# Substitutions in a minibinder against a ChrB C-terminal domain-containing protein

The target, a ChrB C-terminal domain-containing protein from Pseudomonadota: MLSPGEPQAVDGAIALLDRASYQARTWATRRHLWVDRAASAWLIKRFIDPQASFLWLDSPADCPADALGFDFDLATFTHIGDRVMFEVLRASFGVGNDKGLMGLGAMVHALDVGGSFVPEAAGFEAMLGGVRQRVADDDHLMREIGAVLDSLYLHFSGESQPARGKNKEIT

The starting 67-residue minibinder: QLSPSDVRDILENAQDRIRRARRYFRRAGLSEEALRAFIAYLVRRVRRRAANSDSPEALALLRRLLQ

Modelled complex:
């Protein structure tokens, strides 16, 4: 899911939002994070709203009126078509044309809705599953899995490195 | 430490993912065989996540996903 639909206006445009209007906000989603919601929270904190506070809701009905909900019915940010929440947030805030976020996006998409092969995906899901068995709540989950996502971001950012080994070999 | 409500949310999320996967595979021109393989994989992973729940409700929902 790397090229054909991701940042382009699939099914029509996702309107660009001004990040400046979304700073130091409370963001909310359902508790017991898994792949897409964890990656989305990471994206929010690292690239959209570095001063974000998070609420992990027992129920969507508990979302405060002044919080920015994501990934539930009637939330501020919901799925659009077949896109995962990570993709919607990247498009909405104009973040993530870099290789790191494109690679993470492909990984999240493959895990959430399938249809492509991303070698790192099974490893990430296994690590997420393992972390979930050891931690008491989603705050602890995000501290650990956030570090894993930071590392994968750097990994995908450098992935264009010398697969050109054939060129280096000849030269 | 999953409550019955948490397990229900996991299973409902899985149903939503299946719906979005069907839509994506159709739009991307991917085969029905590949879609069925993904759904089988997804259901297996969801069962693992829910396996530590003794909730009869969760077991009933899981059975419906397998049908």
């Amino acid at each position: 899911m790397l090229s054909p639909g991701e940042p382009q206006a699939v099914d029509g445009a996702i309107a660009l939002l001004d990040r400046a209007s979304y700073q130091a906000r409370t963001w909310a989603t359902r508790r017991h994070l898994w792949v897409d919601r964890a990656a989305s929270a990471w994206l929010i904190k690292r690239f959209i709203d570095p001063q974000a506070s998070f609420l992990w809701l027992d129920s969507p009905a508990d979302c405060p009126a002044d919080a920015l909900g994501f990934d539930f019915d009637l939330a501020t940010f919901t799925h659009i078509g077949d896109r995962v929440m990570f993709e919607v947030l990247r498009a909405s805030f104009g973040v993530g044309n870099d290789k790191g976020l494109m690679g993470l996006g492909a990984m999240v998409h493959a895990l959430d809705v399938g249809g492509s092969f991303v070698p790192e995906a099974a490893g990430f899901e296994a690590m997420l599953g393992g972390v979930r068995q050891r931690v008491a709540d989603d705050d602890h989950l995000m501290r650990e899995i956030g570090a894993v996502l930071d590392s994968l971001y750097l990994h995908f950012s450098g992935e264009s490195q010398p697969a050109r080994g054939k060129n280096k070999e000849i030269t | 430490q999953l409550s019955p409500s948490d397990v229900r949310d996991i299973l409902e999320n899985a149903q939503d993912r299946i719906r979005r996967a069907r839509r994506y595979f159709r739009r991307a021109g991917l085969s029905e065989e590949a879609l069925r393989a993904f759904i089988a994989y997804l259901v297996r992973r969801v069962r693992r996540r829910a396996a530590n729940s003794d909730s009869p409700e969760a077991l009933a929902l899981l059975r419906r996903l397998l049908q």

The site on the target included a basic loop at Arg30 and Arg31, a loop bearing His79 and Asp82, and a helix ending in Asp112 and Val113, followed by Gly114 and Gly115. The binder's first helix spanned these features, while its second reached the target's Val113, Trp34 and Glu125.

All structures and outcomes here were computed, and none was measured. Substitutions always refer to the binder, and their contact partners to the target.

Round 1. Asp6Asn, Ala21Val and Tyr24Leu altered the first helix, where Asp6 had engaged Arg31 and His32, Ala21 had touched Val113, and Tyr24 had rested against Asp82 and His109. Predicted binding was much weaker. No reliable pose emerged, perhaps reflecting a lost salt bridge or crowding by the branched valine.

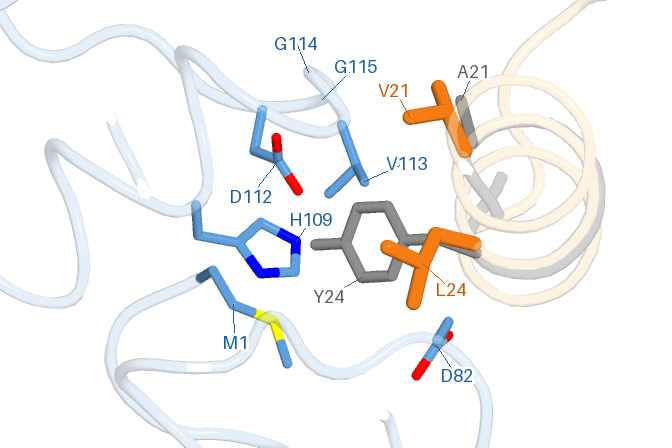
Tyr24Leu and Ala21Val overlaid on the earlier pose near target Asp82, His109 and Val113, with old side chains gray, new ones orange and target residues blue. The close-ups each come from a single predicted structure, whose polar contacts are dashed; a bond that most other predictions lack is treated as absent in the text.

Round 2. Leu30Asn, Phe38Ser and Arg49Trp replaced a loop contact with Gly115 and second-helix contacts with Val113 and Gly114 (from Phe38) and Trp34 (from Arg49). The predicted effect was strongly negative. The binder's placement became uncertain, and no single substitution could be blamed.

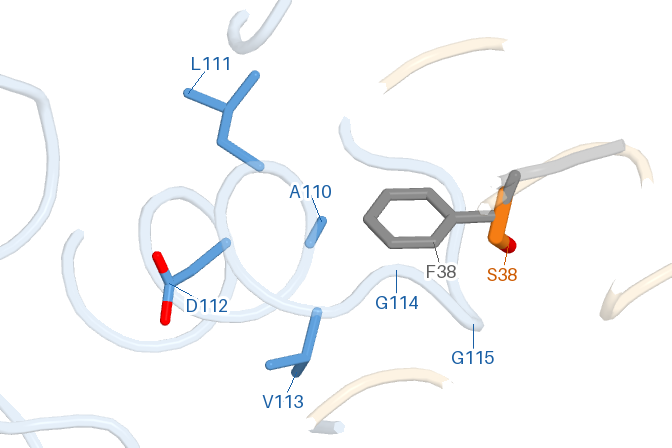
Phe38Ser overlaid on the earlier pose near target Val113 and Gly114.

Round 3. Asp6Glu, Arg20Ala and Arg45Glu changed residues that had formed salt bridges with Arg31, Asp112 and Glu125, respectively. The modelled interaction became far weaker. There was no dependable pose, plausibly because two positive charges facing target acids were gone.

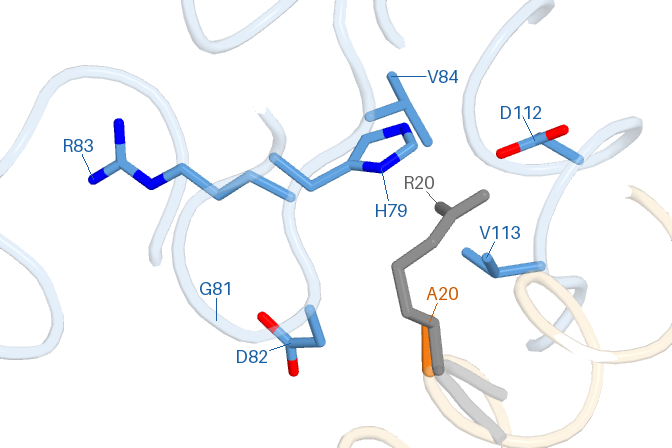
Arg20Ala overlaid on the earlier pose near target His79 and Asp112.

Round 4. Asp16Asn, Arg20Glu and Leu30Ala came next. Asp16 had grazed His79, Arg20 had met His79, Asp112 and Val113, and Leu30 had touched Gly115. Predicted binding weakened sharply. The arrangement was unresolved, though glutamate would probably repel the target's Asp112.

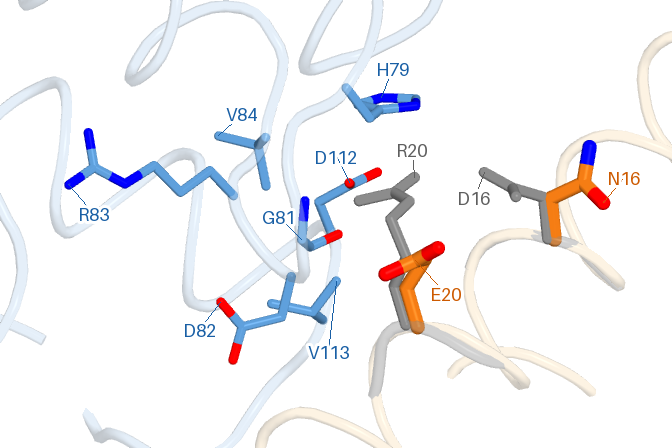
Arg20Glu and Asp16Asn overlaid on the earlier pose near target His79 and Asp112.

Round 5. Ser5Asp, Arg17Leu and Arg49Leu were combined. Ser5 had lacked a steady partner, Arg17 had paired with Asp112 and hydrogen-bonded to the Leu111 and Asp112 backbone, and Arg49 had touched Trp34. The predicted effect was large and negative. No clear pose remained, possibly because leucine supplies neither charge nor side-chain hydrogen bonds.

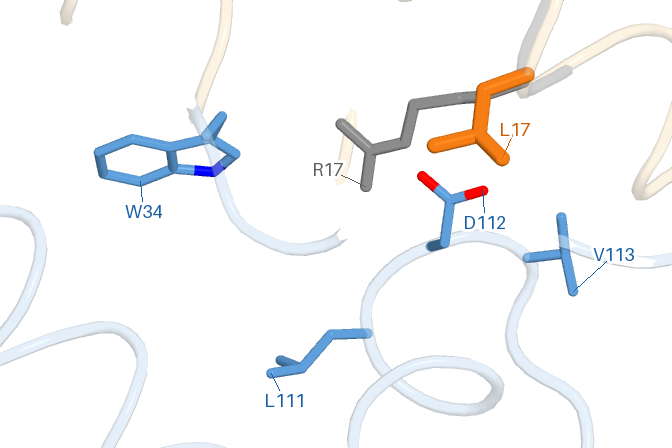
Arg17Leu overlaid on the earlier pose near target Leu111 and Asp112.

Round 6. Arg23Lys, Tyr24Asn and Arg27Asn surrounded the target's Asp82, which Arg23 had brushed, Tyr24 had leaned against and Arg27 had held in a salt bridge. Predicted binding was weaker. Asn24 hydrogen-bonded to His109 and the Val113 and Gly114 backbone, but Lys23 and Asn27 only skimmed Asp82. The new bonds apparently did not offset the lost charge pair and aromatic packing.

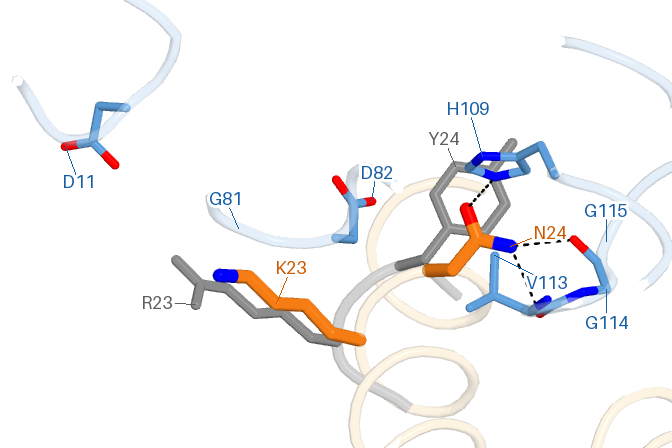
Tyr24Asn and Arg23Lys near target Asp82, His109 and Val113.

Round 7. Gln1Leu, Phe38Ser and Arg49Asp changed, respectively, an unengaged terminus, a ring against Val113 and Gly114, and a contact with Trp34. The modelled interaction weakened greatly. Without a trustworthy pose, the cause remained open.

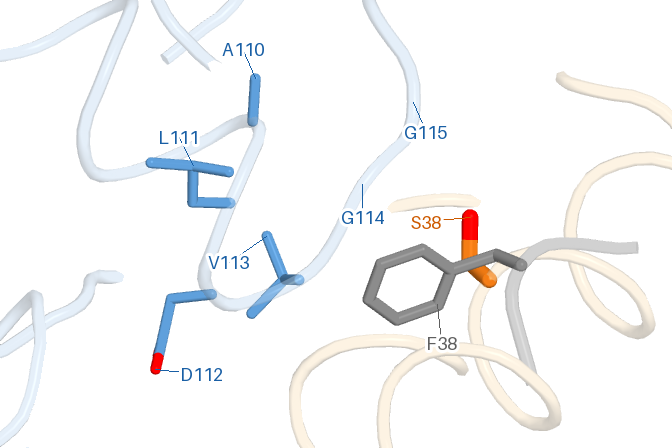
Phe38Ser beside target Val113 and Gly114.

Round 8. Arg20His, Tyr24Lys and Arg45Asn replaced partners of Asp112, His109 and Glu125, respectively. Predicted binding was far weaker. The binder could not be placed reliably, perhaps because mostly neutral histidine and uncharged asparagine could not sustain the arginines' salt bridges.

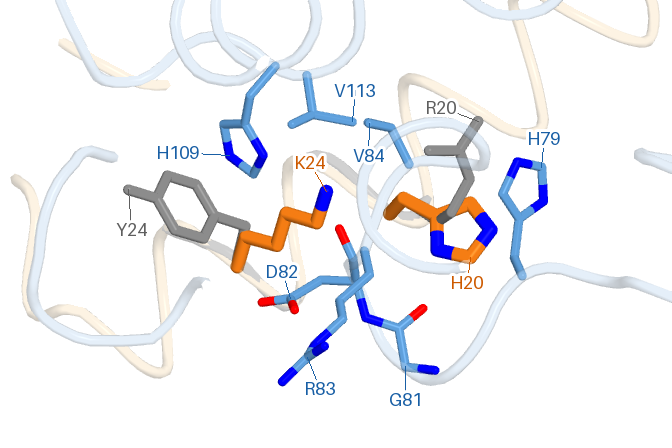
Arg20His and Tyr24Lys overlaid on the earlier pose near target His79, Asp82 and His109.

Round 9. Leu2His, Leu30Glu and Phe38Ser made three hydrophobic positions polar. Leu2 had grazed His32, while the other two had covered Val113 through Gly115. A strongly negative effect was predicted. No convincing pose survived to show which change mattered.

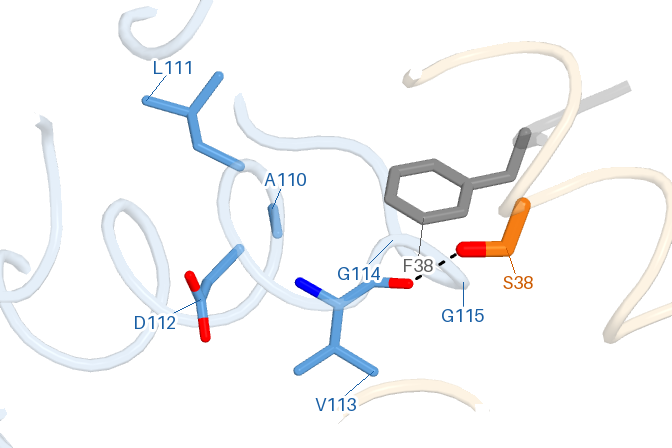
Phe38Ser alongside target residues Ala110 through Gly115.

Round 10. Ala21Ser, Tyr24Asp and Phe25Leu altered the first helix's packing against Asp82, His109 and Val113 through Gly115. The modelled interaction became much weaker. Its geometry was uncertain, but losing two rings and placing an acid near the target's Asp82 may both have contributed.

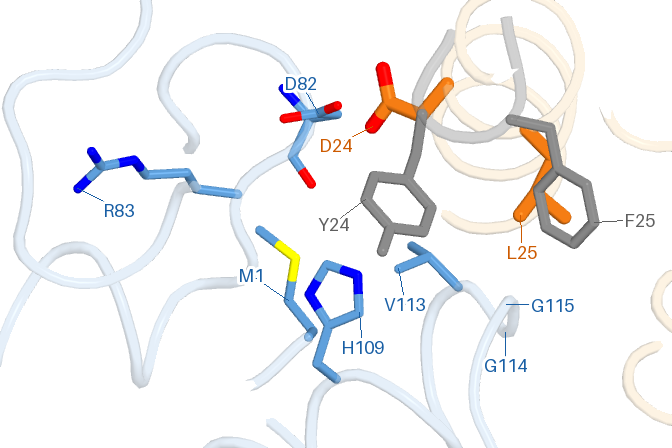
Tyr24Asp and Phe25Leu overlaid on the earlier pose near target Asp82, His109 and Gly115.

Round 11. Asp9Asn, Asn13Asp and Leu30Phe were made in the still unchanged starting design. Asp9 had paired with Arg30, Asn13 had lacked a steady contact, and Leu30 had touched Gly115. Predicted binding was stronger, and this variant became the working design. Asn9 lay against Arg30 and hydrogen-bonded to the backbone of Arg31, Leu57 and Asp58, while Phe30 kept the Gly115 contact. Asp13 formed a salt bridge with Arg37, despite lying near Asp71 and Asp112. Elsewhere, the binder's Ser5, Ile10 and Arg20 gained contacts, and Asp6 lost its hydrogen bond to His32. An amide both donates and accepts hydrogen bonds, which may suit exposed backbone, although no substitution was tested alone.

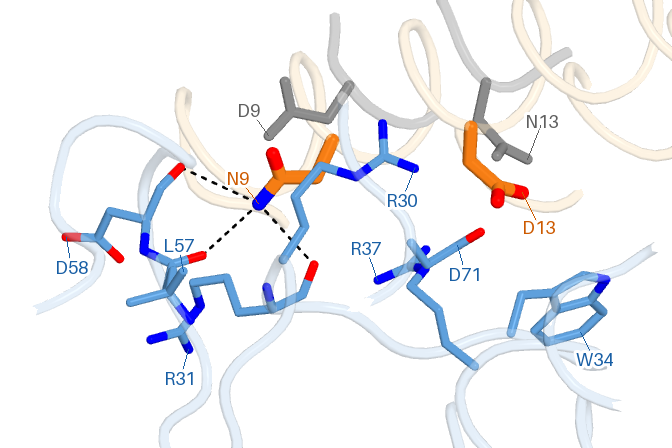
Asp9Asn and Asn13Asp near target Arg30, Arg37, Leu57 and Asp58.

Round 12. Ile10His, Arg20Gln and Phe38Asp changed partners of His32, Asp112 and Val113, respectively. The predicted effect was strongly negative. No reliable pose was found, and removing a positive charge while adding an acid near the target's Asp112 was one possible cause.

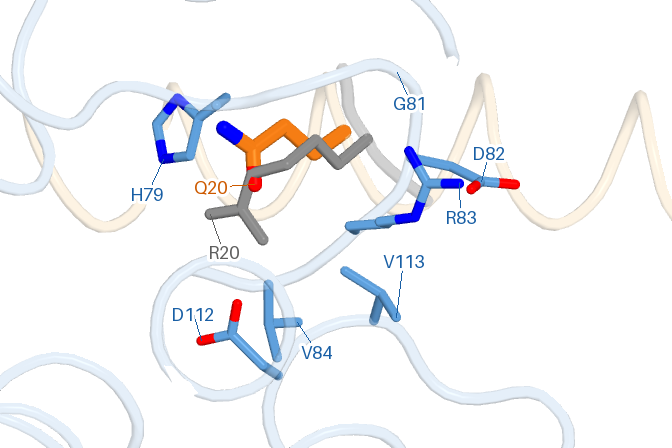
Arg20Gln overlaid on the earlier pose near target His79 and Asp112.

Round 13. Arg8Lys, Asn9Ser and Phe25Ala affected, in turn, a glancing contact with Ser59, the new backbone hydrogen bonds, and packing against Gly114 and Gly115. Predicted binding became much weaker. The pose was unclear, but serine and alanine may have been too short to preserve those contacts.

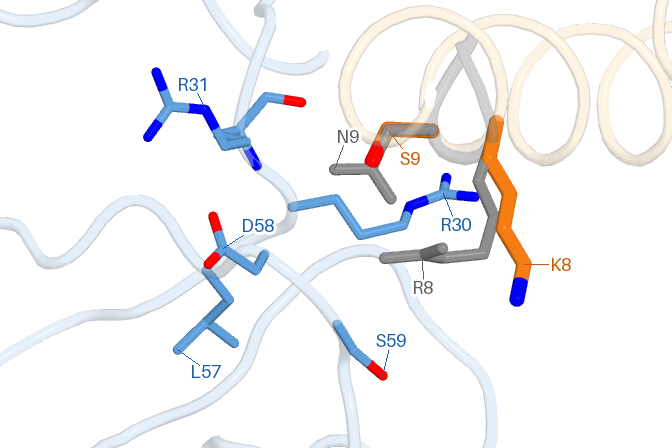
Asn9Ser and Arg8Lys overlaid on the earlier pose near target Arg31, Asp58 and Ser59.

Round 14. Ala21Arg, Phe38Asn and Arg45Phe replaced two residues against Val113 and one paired with Glu125. The modelled interaction was far weaker. The binder had no well-defined placement, possibly owing to bulk at position 21 or lost charge at position 45.

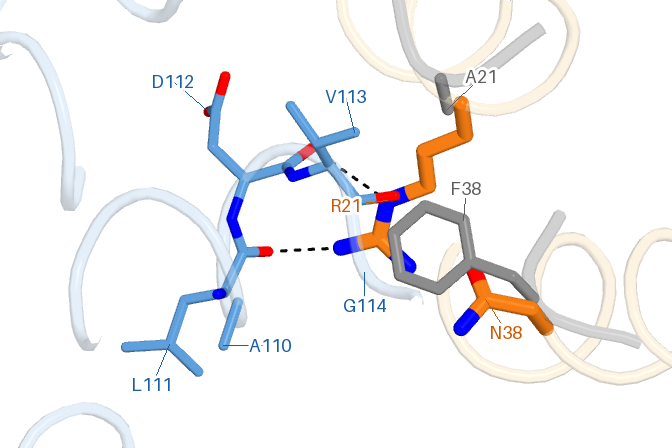
Ala21Arg and Phe38Asn near target Val113 and Gly114.

Round 15. Ser5Asp, Arg20Gln and Arg49Gly altered contacts with Asp58, Asp112 and Trp34, respectively. A large negative effect was predicted. No dependable pose remained, and a lost salt bridge, repulsion from the target's Asp58 and a helix loosened by glycine were all plausible causes.

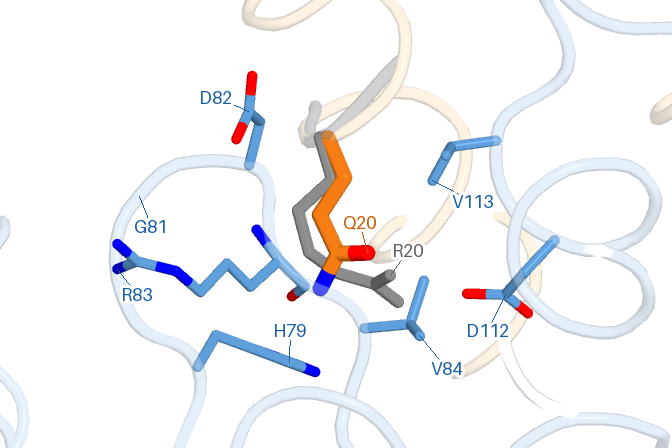
Arg20Gln overlaid on the earlier pose near target Asp82 and Asp112.

Round 16. Asn9Ser, Arg20Gly and Phe25Met changed residues that had engaged the backbone around Leu57, the His79 and Asp112 region, and the target's glycine pair. Predicted binding weakened greatly. The complex was poorly defined, perhaps because contacts were disturbed all along the first helix.

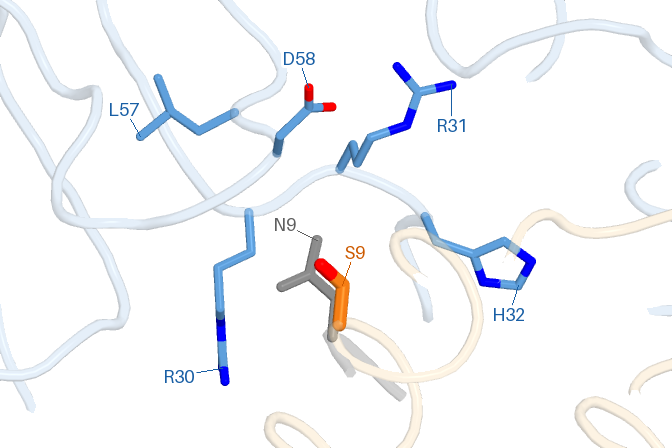
Asn9Ser overlaid on the earlier pose near target Arg31, Leu57 and Asp58.

Round 17. Glu12Tyr, Phe38Ser and Tyr41His replaced a salt bridge with Arg30, packing against Val113 and Gly114, and a hydrogen bond to Glu125. Predicted binding was essentially unchanged, and the working design was retained. Tyr12 rested against Arg30, Ser38 scarcely reached the target, and His41 had no steady partner. Phe38 thus appeared dispensable here, suggesting that the earlier losses with Phe38Ser depended on the accompanying substitutions or the starting background.

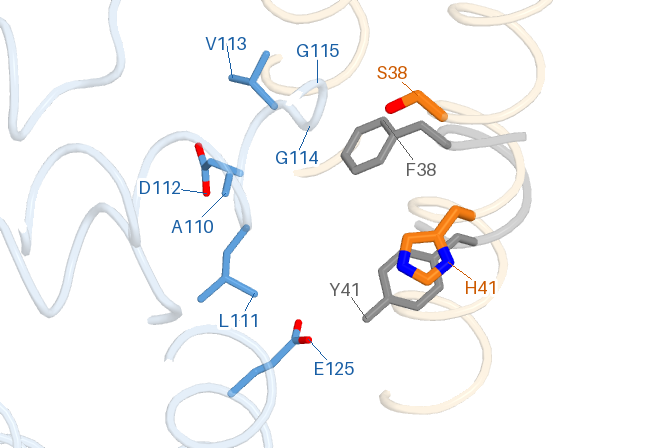
Phe38Ser and Tyr41His near target Val113, Gly114 and Glu125.

Round 18. Arg23Ile, Arg36Gln and Tyr41Arg were introduced. Arg23 had touched Gly81 and Asp82 and hydrogen-bonded to the Gly81 backbone, Arg36 had lacked a steady partner, and Tyr41 had hydrogen-bonded to Glu125. The modelled interaction became stronger, and the substitutions were kept. Ile23 retained the packing, and Arg41 formed a salt bridge with Glu125. The binder's Arg20 also gained contacts with the target's Asp36, Arg83 and Val84. Better charge pairing probably helped, though the contributions were not separated.

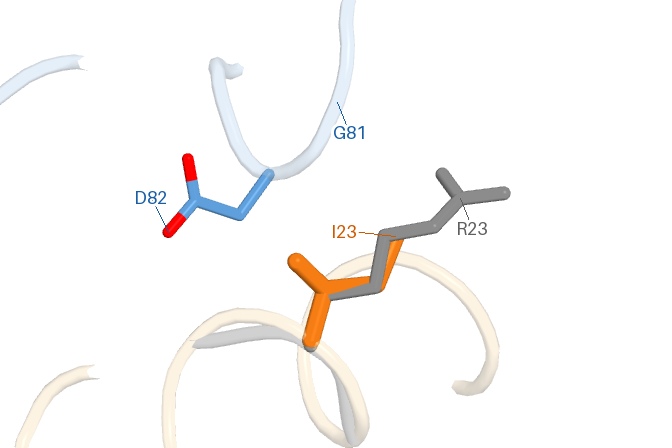
Arg23Ile beside target Gly81 and Asp82.

The best design came from round 18 and carried Asp9Asn, Asn13Asp, Arg23Ile, Leu30Phe, Arg36Gln and Tyr41Arg. Its predicted binding was much stronger than that of the starting design, and its interface was modelled with confidence.

Its sequence: QLSPSDVRNILEDAQDRIRRARIYFRRAGFSEEALQAFIARLVRRVRRRAANSDSPEALALLRRLLQ

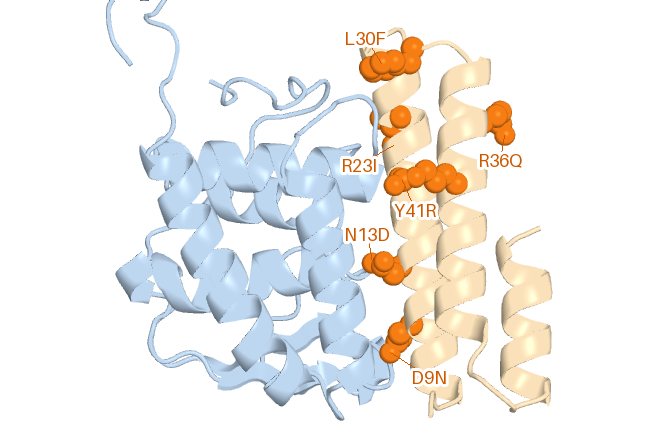
The final complex, with the target pale blue, the binder pale orange and side chains that differ from the start as orange spheres.

The predictions favored binder arginines facing the target's acids: positions 17 and 20 at Asp112, 27 at Asp82, and 41 and 45 at Glu125. At the basic end of the site, they favored binder aspartates at 6 and 13 and an asparagine at 9 that could bond to the target's backbone. The preferred packing used a small residue at 21, rings at 24, 25 and 30, and the long side chain of Arg49 against the target's Trp34, whereas the ring at 38 seemed less essential.

The predictions argued against replacing the binder's Arg20, Phe25, Arg45 or Arg49, enlarging Ala21, or putting acids at 20, 24 or 45, since every such variant fared much worse. Because substitutions always came in groups, these preferences for individual positions remained inferences.